Student: The target is heptaprenylglyceryl phosphate synthase from Actinomycetota: MVDYRHWRRIVKLDPASPVDDVRLAEVLSWDLDAVVVGGSGGYGAAEVLALLARLRRHERSQVPVALEVSDAAVICPGFDLYLIPMVLNSSDVAWVVGHHQAAIKRYARVLDWGRVVVEGYCILNPDASAARLSRARAGLGVDDVLAFALLAEHLLELPIFYIEYSGVYGSVDLVAAVREVLVNTRLWYGGGIRTGDQAREMGAVADAILIGNAVVEGCAPLGPG

The starting design is a 63-residue minibinder: NKFIEEALAILEDPDVDMDEETALKEVAKTHKELAETDSDEDAIQLWDIMLRLKEKYTARLNQ

This is the structural model for those sequences.
């Protein structure tokens, strides 16, 4: 299994919002530890594998590539790691375990469980498509988020707790507070990082940062690798 | 399985150009078969076929 526990800087590429080959080459030149393929929908396994082929075209790239499986329809082979979101703050049990059970019924026979890692998602931007799709609870205070982090680590023993702000840069103080209550669970942060200063600031309080929207917006928050 | 035989023939045919349109179409068809089959043996083969389609398309991109 790839050493995802030590990843610090991750780029998230959405198959529904592809970038051209010039931009993709630029992104792969950044000082990054991994690429995650994933988004909120509008693509299937074919688009996922086509993007993986473009990523693997550069044989000299040693960067691990993970698939974030938001839907059983996107599951496909060839990834170094499979990230499975459990939306902990969803009001709909389907987004916590229900869709997962249905997908396992169909796909367990082809999965390598040694490459499967669960993400305990906490979606904090109520205006994001991911929040609406997953029916994430709005209006969470700091104490609610800390409780979800402790639930992720102590009750569920999850490897990752993932704070998701989507296209909005979140609260550094909130992320820092969550960092203080986690011992073994890795803290991942995604949302609104567009500049090098933001990447450094959030990277100081999270175990990993994920750069998504900045890629399609033409920003360069990470320096050359 | 007739689908699997045909998919393997496409993979093994040197005259098939595995361009983006062909790769997208064949992967989507293979994924649909994987989602629908009750045969564990067929599912494992279909999974492998999707990986091989990706590899052939990757090789095509490098031409």
């Amino acid at each position: 299994m790839v050493d995802y526990r030590h990843w610090r800087r991750i780029v998230k590429l959405d198959p529904a919002s592809p970038v051209d080959d010039v931009r993709l080459a630029e992104v792969l030149s950044w000082d990054l530890d991994a690429v995650v393929v994933g988004g909120s929908g509008g693509y299937g396994a074919a688009e996922v594998l086509a993007l993986l082929a473009r990523l693997r075209r550069h044989e000299r790239s040693q960067v691990p590539v993970a698939l974030e499986v938001s839907d059983a329809a996107v599951i496909c082979p060839g990834f170094d790691l499979y990230l499975i979101p459990m939306v902990l703050n969803s009001s709909d049990v389907a987004w916590v375990v229900g869709h997962h059970q249905a997908a396992i019924k169909r796909y367990a026979r082809v999965l390598d469980w040694g490459r499967v890692v669960v993400e305990g998602y906490c979606i904090l931007n109520p205006d994001a498509s991911a929040a609406r799709l997953s029916r994430a609870r709005a209006g969470l205070g700091v104490d609610d988020v800390l409780a979800f982090a402790l639930l992720a680590e102590h009750l569920l023993e999850l490897p990752i707790f993932y704070i998701e702000y989507s296209g909005v840069y979140g609260s550094v103080d909130l992320v820092a507070a969550v960092r203080e209550v986690l011992v073994n669970t890795r803290l991942w942060y995604g949302g609104g990082i567009r500049t090098g200063d933001q990447a450094r600031e959030m990277g100081a309080v999270a175990d990993a940062i994920l750069i998504g929207n900045a890629v399609v917006e033409g920003c360069a928050p990470l320096g050359p690798g | 399985n007739k689908f699997i035989e045909e998919a393997l023939a496409i993979l093994e045919d040197p005259d098939v150009d595995m361009d983006e349109e062909t790769a997208l179409k064949e992967v989507a068809k293979t994924h649909k078969e994987l989602a629908e089959t009750d045969s564990d043996e067929d599912a494992i083969q279909l999974w492998d076929i999707m990986l091989r389609l990706k590899e052939k398309y990757t090789a095509r991109l490098n031409q």

Where do they meet?

Tutor: Binder helices 2 and 3 cover a nonpolar stretch of the target that includes Ala46, Leu49, Ala50, Ala53 and Ile75 to Pro77. The loop between them and its flanking residues meet target Arg106, Tyr107 and Arg109, while the end of helix 3 reaches target Arg57. All structures here are modelled, and the effects on binding are computed from them, not measured.

Student: What does the binder replacement p.Met50Gln do?

Tutor: It is predicted to diminish binding greatly. Met50, in helix 3, lies against target Leu49, Cys76 and Pro77, whereas glutamine keeps only Pro77. A polar amide probably suits this greasy patch poorly. The starting sequence remains the working design.

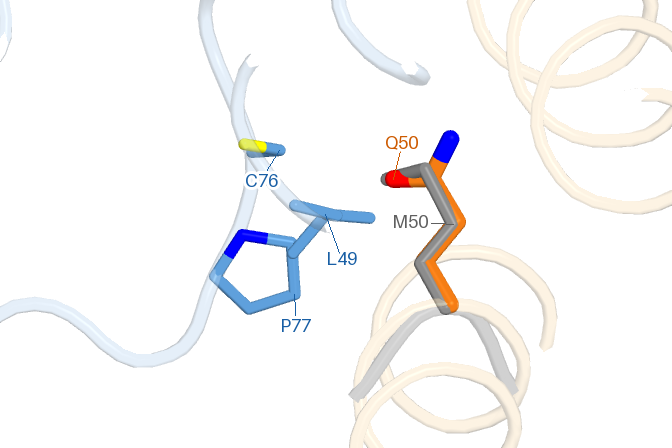
Binder p.Met50Gln, with the old side chain gray, the new one orange, and target Leu49, Cys76 and Pro77 blue. Throughout, dashed lines are the polar contacts of just the one model drawn; only those that persist from model to model count as bonds in the text.

Student: And p.Thr37Gln + p.Ser39Tyr, in the loop?

Tutor: This mutant is a far poorer predicted binder. The Thr37 backbone originally hydrogen-bonds to target Arg106 and Arg109, and Ser39 grazes the latter. The mutant cannot be placed reliably on the target, and neither replacement can be blamed alone.

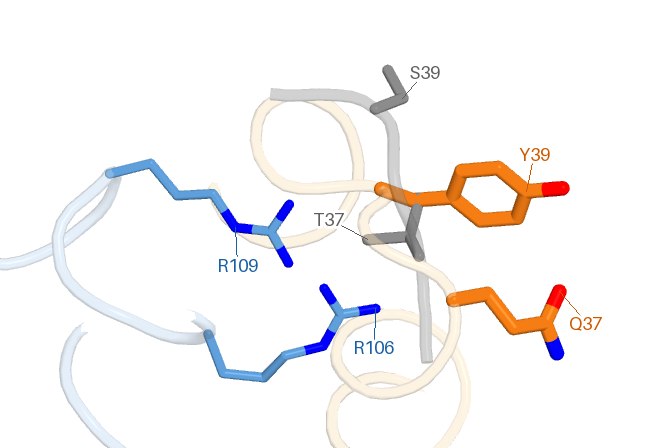
Binder p.Thr37Gln + p.Ser39Tyr, laid onto the earlier design's pose, with target Arg106 and Arg109.

Student: What about p.Leu61Ile?

Tutor: It is computed to be neutral and is not kept. Near the end of helix 3, either isomer rests on target Ala53, Arg54 and Arg57, with a backbone hydrogen bond to Arg57, so the different branching seems tolerated.

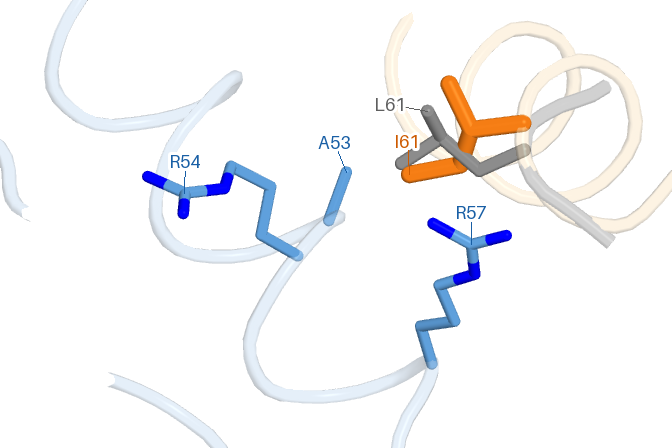
Binder p.Leu61Ile with target Ala53, Arg54 and Arg57.

Student: How does p.Ser39Lys fare?

Tutor: It is predicted to destabilize the complex severely. Both side chains merely brush target Arg109. Elsewhere, binder Glu36 loses its backbone bond to target Arg106, and binder Tyr57 leaves target Ala50. Local contacts explain little, though lysine might disturb the loop or repel the target's arginines.

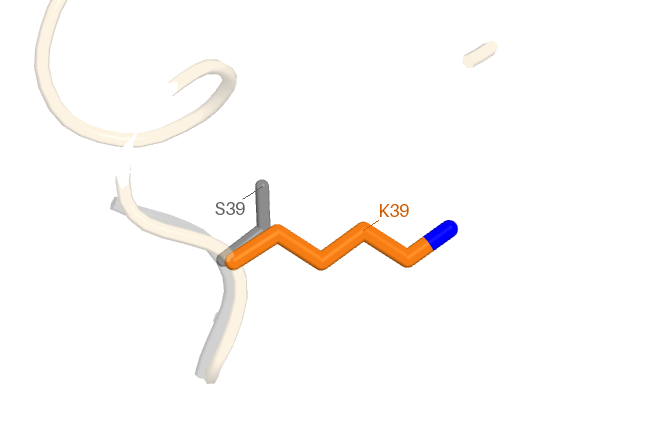
Binder p.Ser39Lys, with no target residue near enough to draw.

Student: And p.Asn62Thr?

Tutor: That is computed to be unfavorable. At the tip of helix 3, threonine settles against target Arg57, which asparagine hardly reaches. The closer contact does not account for the decline.

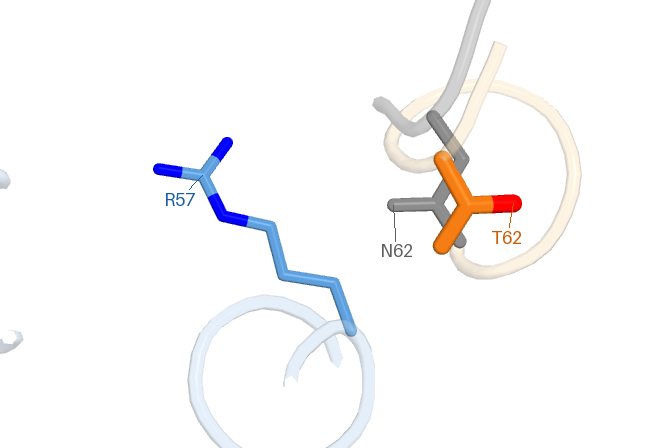
Binder p.Asn62Thr with target Arg57.

Student: What happens with p.Ile44Leu + p.Met50Phe?

Tutor: The pair is predicted to diminish binding sharply. In helix 3, Ile44 only skims target Arg109 and Val110, while Met50 occupies the nonpolar patch. No dependable arrangement emerges for the mutant. A rigid ring may fit badly where methionine can bend, but Leu44 could also contribute.

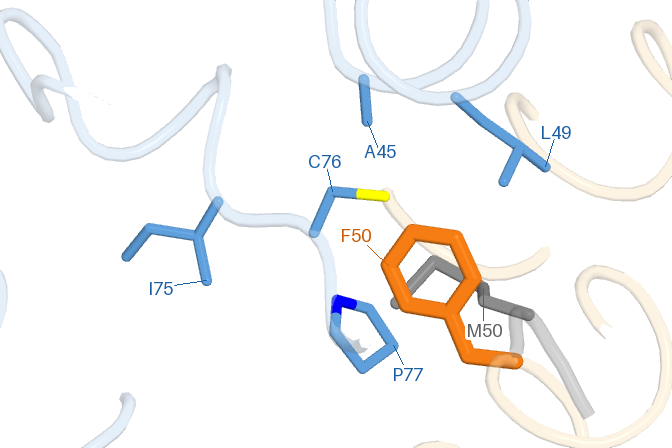
Binder p.Met50Phe with target Ala45, Leu49, Ile75, Cys76 and Pro77.

Student: And p.Leu34Phe + p.Leu61Ser?

Tutor: Together they are computed to be highly unfavorable. In helix 2, Phe34 retains leucine's contact with target Tyr107 and adds Val110, but loses the backbone bond to Arg109. Ser61 gives up leucine's hold on target Ala53, Arg54 and Arg57. Other contacts shift too: binder Leu24 and Val27 leave target Ala46, and binder Glu20 gains a salt bridge to target Arg57. Either replacement could drive the loss.

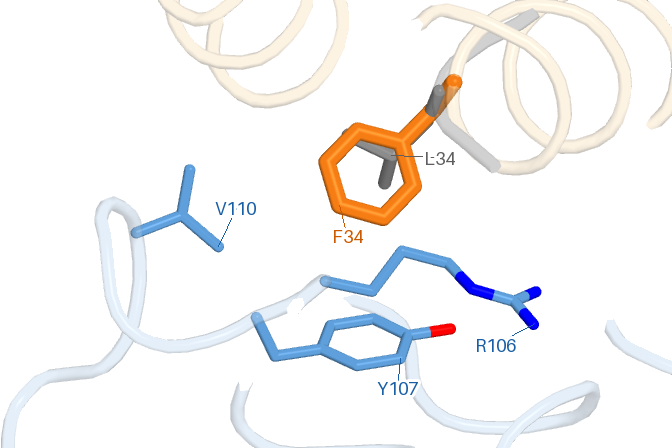
Binder p.Leu34Phe with target Arg106, Tyr107 and Val110.

Student: What about p.Ala35Asp?

Tutor: It is predicted to boost binding, and this mutant becomes the working design. Near the end of helix 2, aspartate preserves alanine's backbone bond to target Arg106 and adds a hydrogen bond to target Tyr107. Binder His31 also bonds to that tyrosine, although binder Met50 slips off target Cys76. A carboxylate plausibly suits a hydrogen-bond donor in such positively charged surroundings.

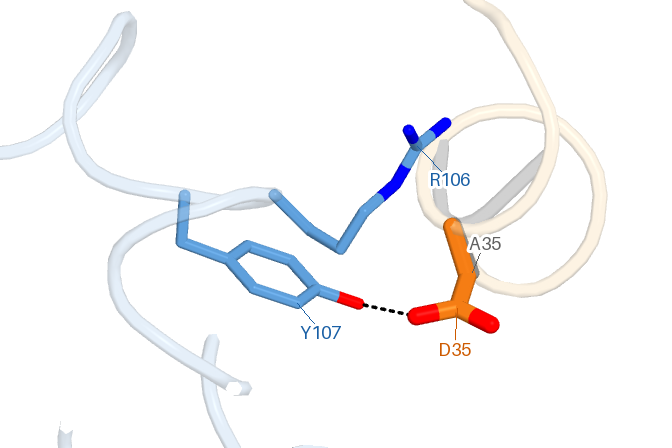
Binder p.Ala35Asp with target Arg106 and Tyr107.

Student: On that background, what does p.Asp38Phe + p.Trp47Gln do?

Tutor: It gives a much poorer predicted binder. It removes both the loop's salt bridge to target Arg106 and the helix 3 indole that spans target Ile75, Cys76, Pro77 and Val110. Either loss could be costly, but the mutant's placement is too uncertain to describe new contacts.

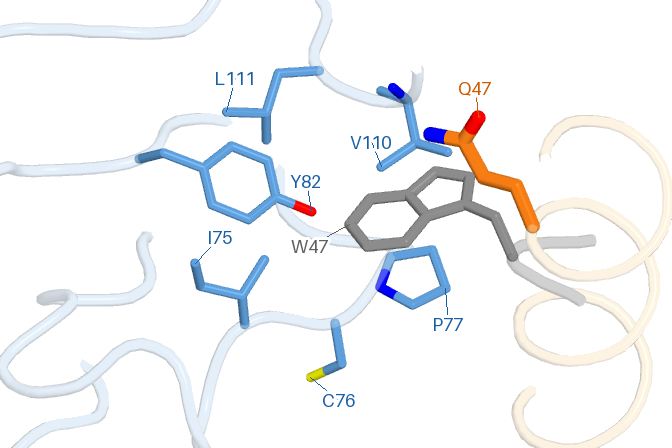
Binder p.Trp47Gln, laid onto the earlier design's pose, with target Ile75, Cys76, Pro77, Tyr82, Val110 and Leu111.

Student: And p.Val27Leu?

Tutor: Predicted binding is essentially unchanged, so valine stays. Both residues reach target Ala46 and Leu49 from helix 2, suggesting room for an extra carbon. Binder Glu36 loses its backbone bond to target Arg106 at no apparent cost.

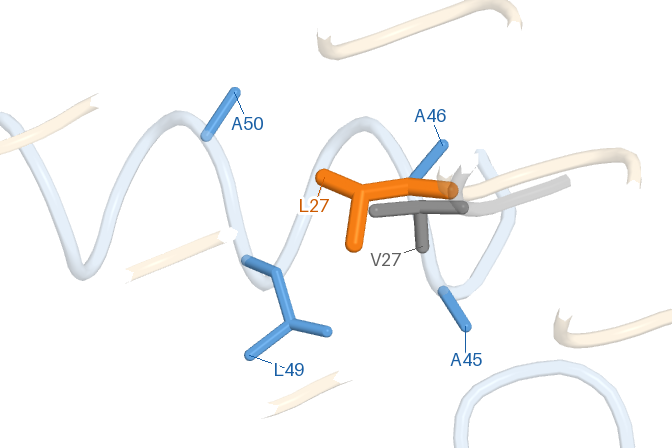
Binder p.Val27Leu with target Ala45, Ala46, Leu49 and Ala50.

Student: How does p.Ala23Phe + p.Ile44Arg fare?

Tutor: It is predicted to stabilize the complex, and both replacements join the working design. Ala23, in helix 2, has no lasting contact, whereas phenylalanine reaches target Leu49 and Ala50. Arg44 turns isoleucine's glancing contact into a hydrogen bond with the backbone of target Arg109. Binder Val27 also picks up target Ala45. Added nonpolar burial and the new bond may both help, but their shares cannot be separated.

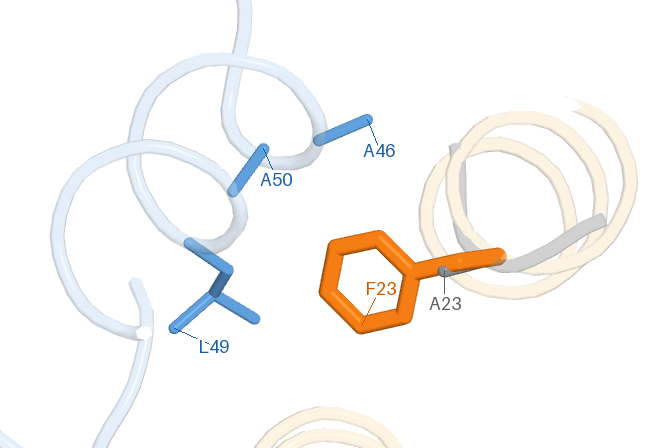
Binder p.Ala23Phe with target Ala46, Leu49 and Ala50.

Student: What about p.Leu24Met + p.Asp38Asn?

Tutor: This is a comparable predicted binder and is not adopted. In helix 2, Met24 keeps leucine's contact with target Ala46 and adds Glu47. Asn38 trades the salt bridge with target Arg106 for a hydrogen bond, and binder His31 loses its bond to target Tyr107. The charge at position 38 may be dispensable, unless methionine compensates.

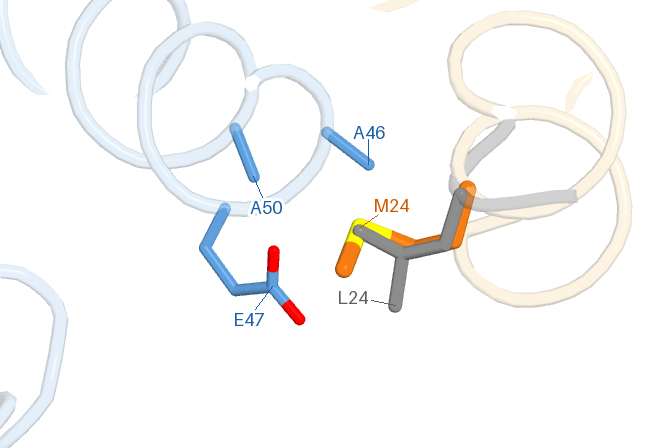
Binder p.Leu24Met with target Ala46, Glu47 and Ala50.

Student: And p.Leu34Met + p.Met50Leu?

Tutor: The exchange is computed to be neutral, leaving the working design as it is. Met34 reproduces leucine's contact with target Tyr107 and backbone bond to Arg109. Leu50 touches target Leu49 as well as Pro77, methionine's only partner at this stage. Binder His31 again loses its tyrosine bond. Both positions seem to accept similarly sized, nonaromatic hydrophobic residues.

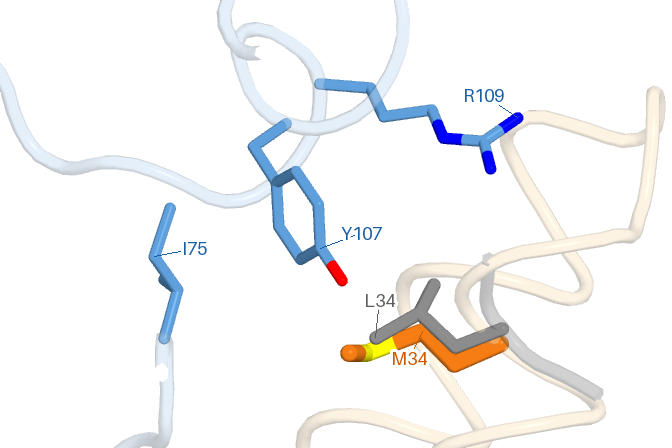
Binder p.Leu34Met with target Ile75, Tyr107 and Arg109.

Student: What does p.Asp38Glu do?

Tutor: It leaves predicted binding about level, and aspartate stays. Either acid forms the salt bridge with target Arg106, so this loop position apparently accommodates the extra length.

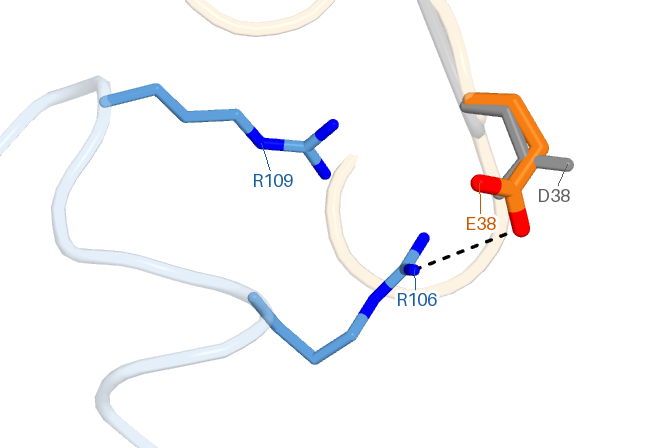
Binder p.Asp38Glu with target Arg106 and Arg109.

Student: How about p.Val27Met + p.Tyr57Lys?

Tutor: That mutant is a poorer predicted binder. Met27 holds target Ala46 and Leu49 but drops Ala45. In helix 3, Lys57 keeps target Ala53 but loses the ring's contact with Ala50. Binder Arg44 and Asn62 lose hydrogen bonds to target Arg109 and Arg57, respectively, although binder Met50 regains target Leu49 and Cys76. Thinner coverage of the alanines may matter, but neither replacement is isolated.

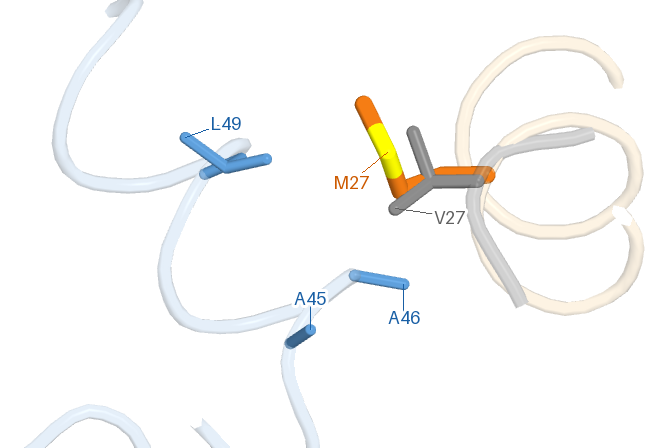
Binder p.Val27Met with target Ala45, Ala46 and Leu49.

Student: And p.Leu34Ala + p.Leu61Met?

Tutor: They are predicted to destabilize the complex greatly. Ala34 keeps the backbone bond to target Arg109 but no longer reaches Tyr107, while Met61 retains leucine's contacts. Binder His31 loses target Ala73 and Tyr107, and binder Val27 loses target Ala45, though binder Trp47 now meets that tyrosine. Shortening residue 34 looks the likelier cause, but this is only an inference.

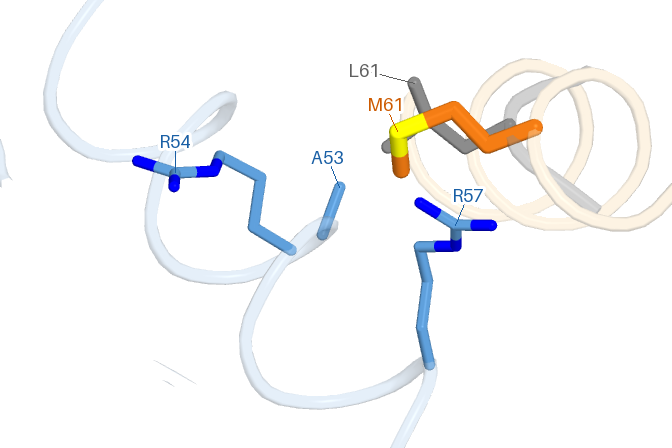
Binder p.Leu61Met with target Ala53, Arg54 and Arg57.

Student: Which design comes out best overall?

Tutor: The one carrying p.Ala23Phe + p.Ala35Asp + p.Ile44Arg, a far better predicted binder than the start, with a confidently modelled interface: NKFIEEALAILEDPDVDMDEETFLKEVAKTHKELDETDSDEDARQLWDIMLRLKEKYTARLNQ

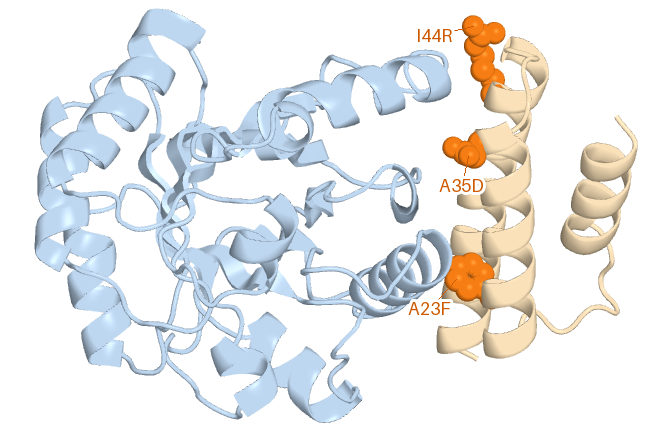
The whole final complex, with the target pale blue, the binder pale orange, and side chains that differ from the start as orange spheres.

Student: So what does this target want from a binder?

Tutor: The predictions favor broad hydrophobic coverage of its nonpolar stretch, supplied by binder Phe23, Leu24, Val27, Trp47, Met50, Leu51, Tyr57 and Leu61. They tolerate leucine at 27, isoleucine at 61, and methionine at 34 paired with leucine at 50.

Around target Arg106, Tyr107 and Arg109, they favor acids and hydrogen-bonding partners. Binder Asp35 has the clearest individual support, joining His31 at the tyrosine, which binder Leu34 also covers. Binder Asp38 and Asp40 pair with the arginines, and binder Arg44, favorable together with Phe23, reaches the target backbone.

They argue against binder Gln50, Lys39 and Thr62. From paired replacements only, they also caution against bulkier residues at binder positions 37 and 39, phenylalanine at 34, 38 or 50, shrinking Leu34 or Leu61, and giving up the rings of Trp47 or Tyr57.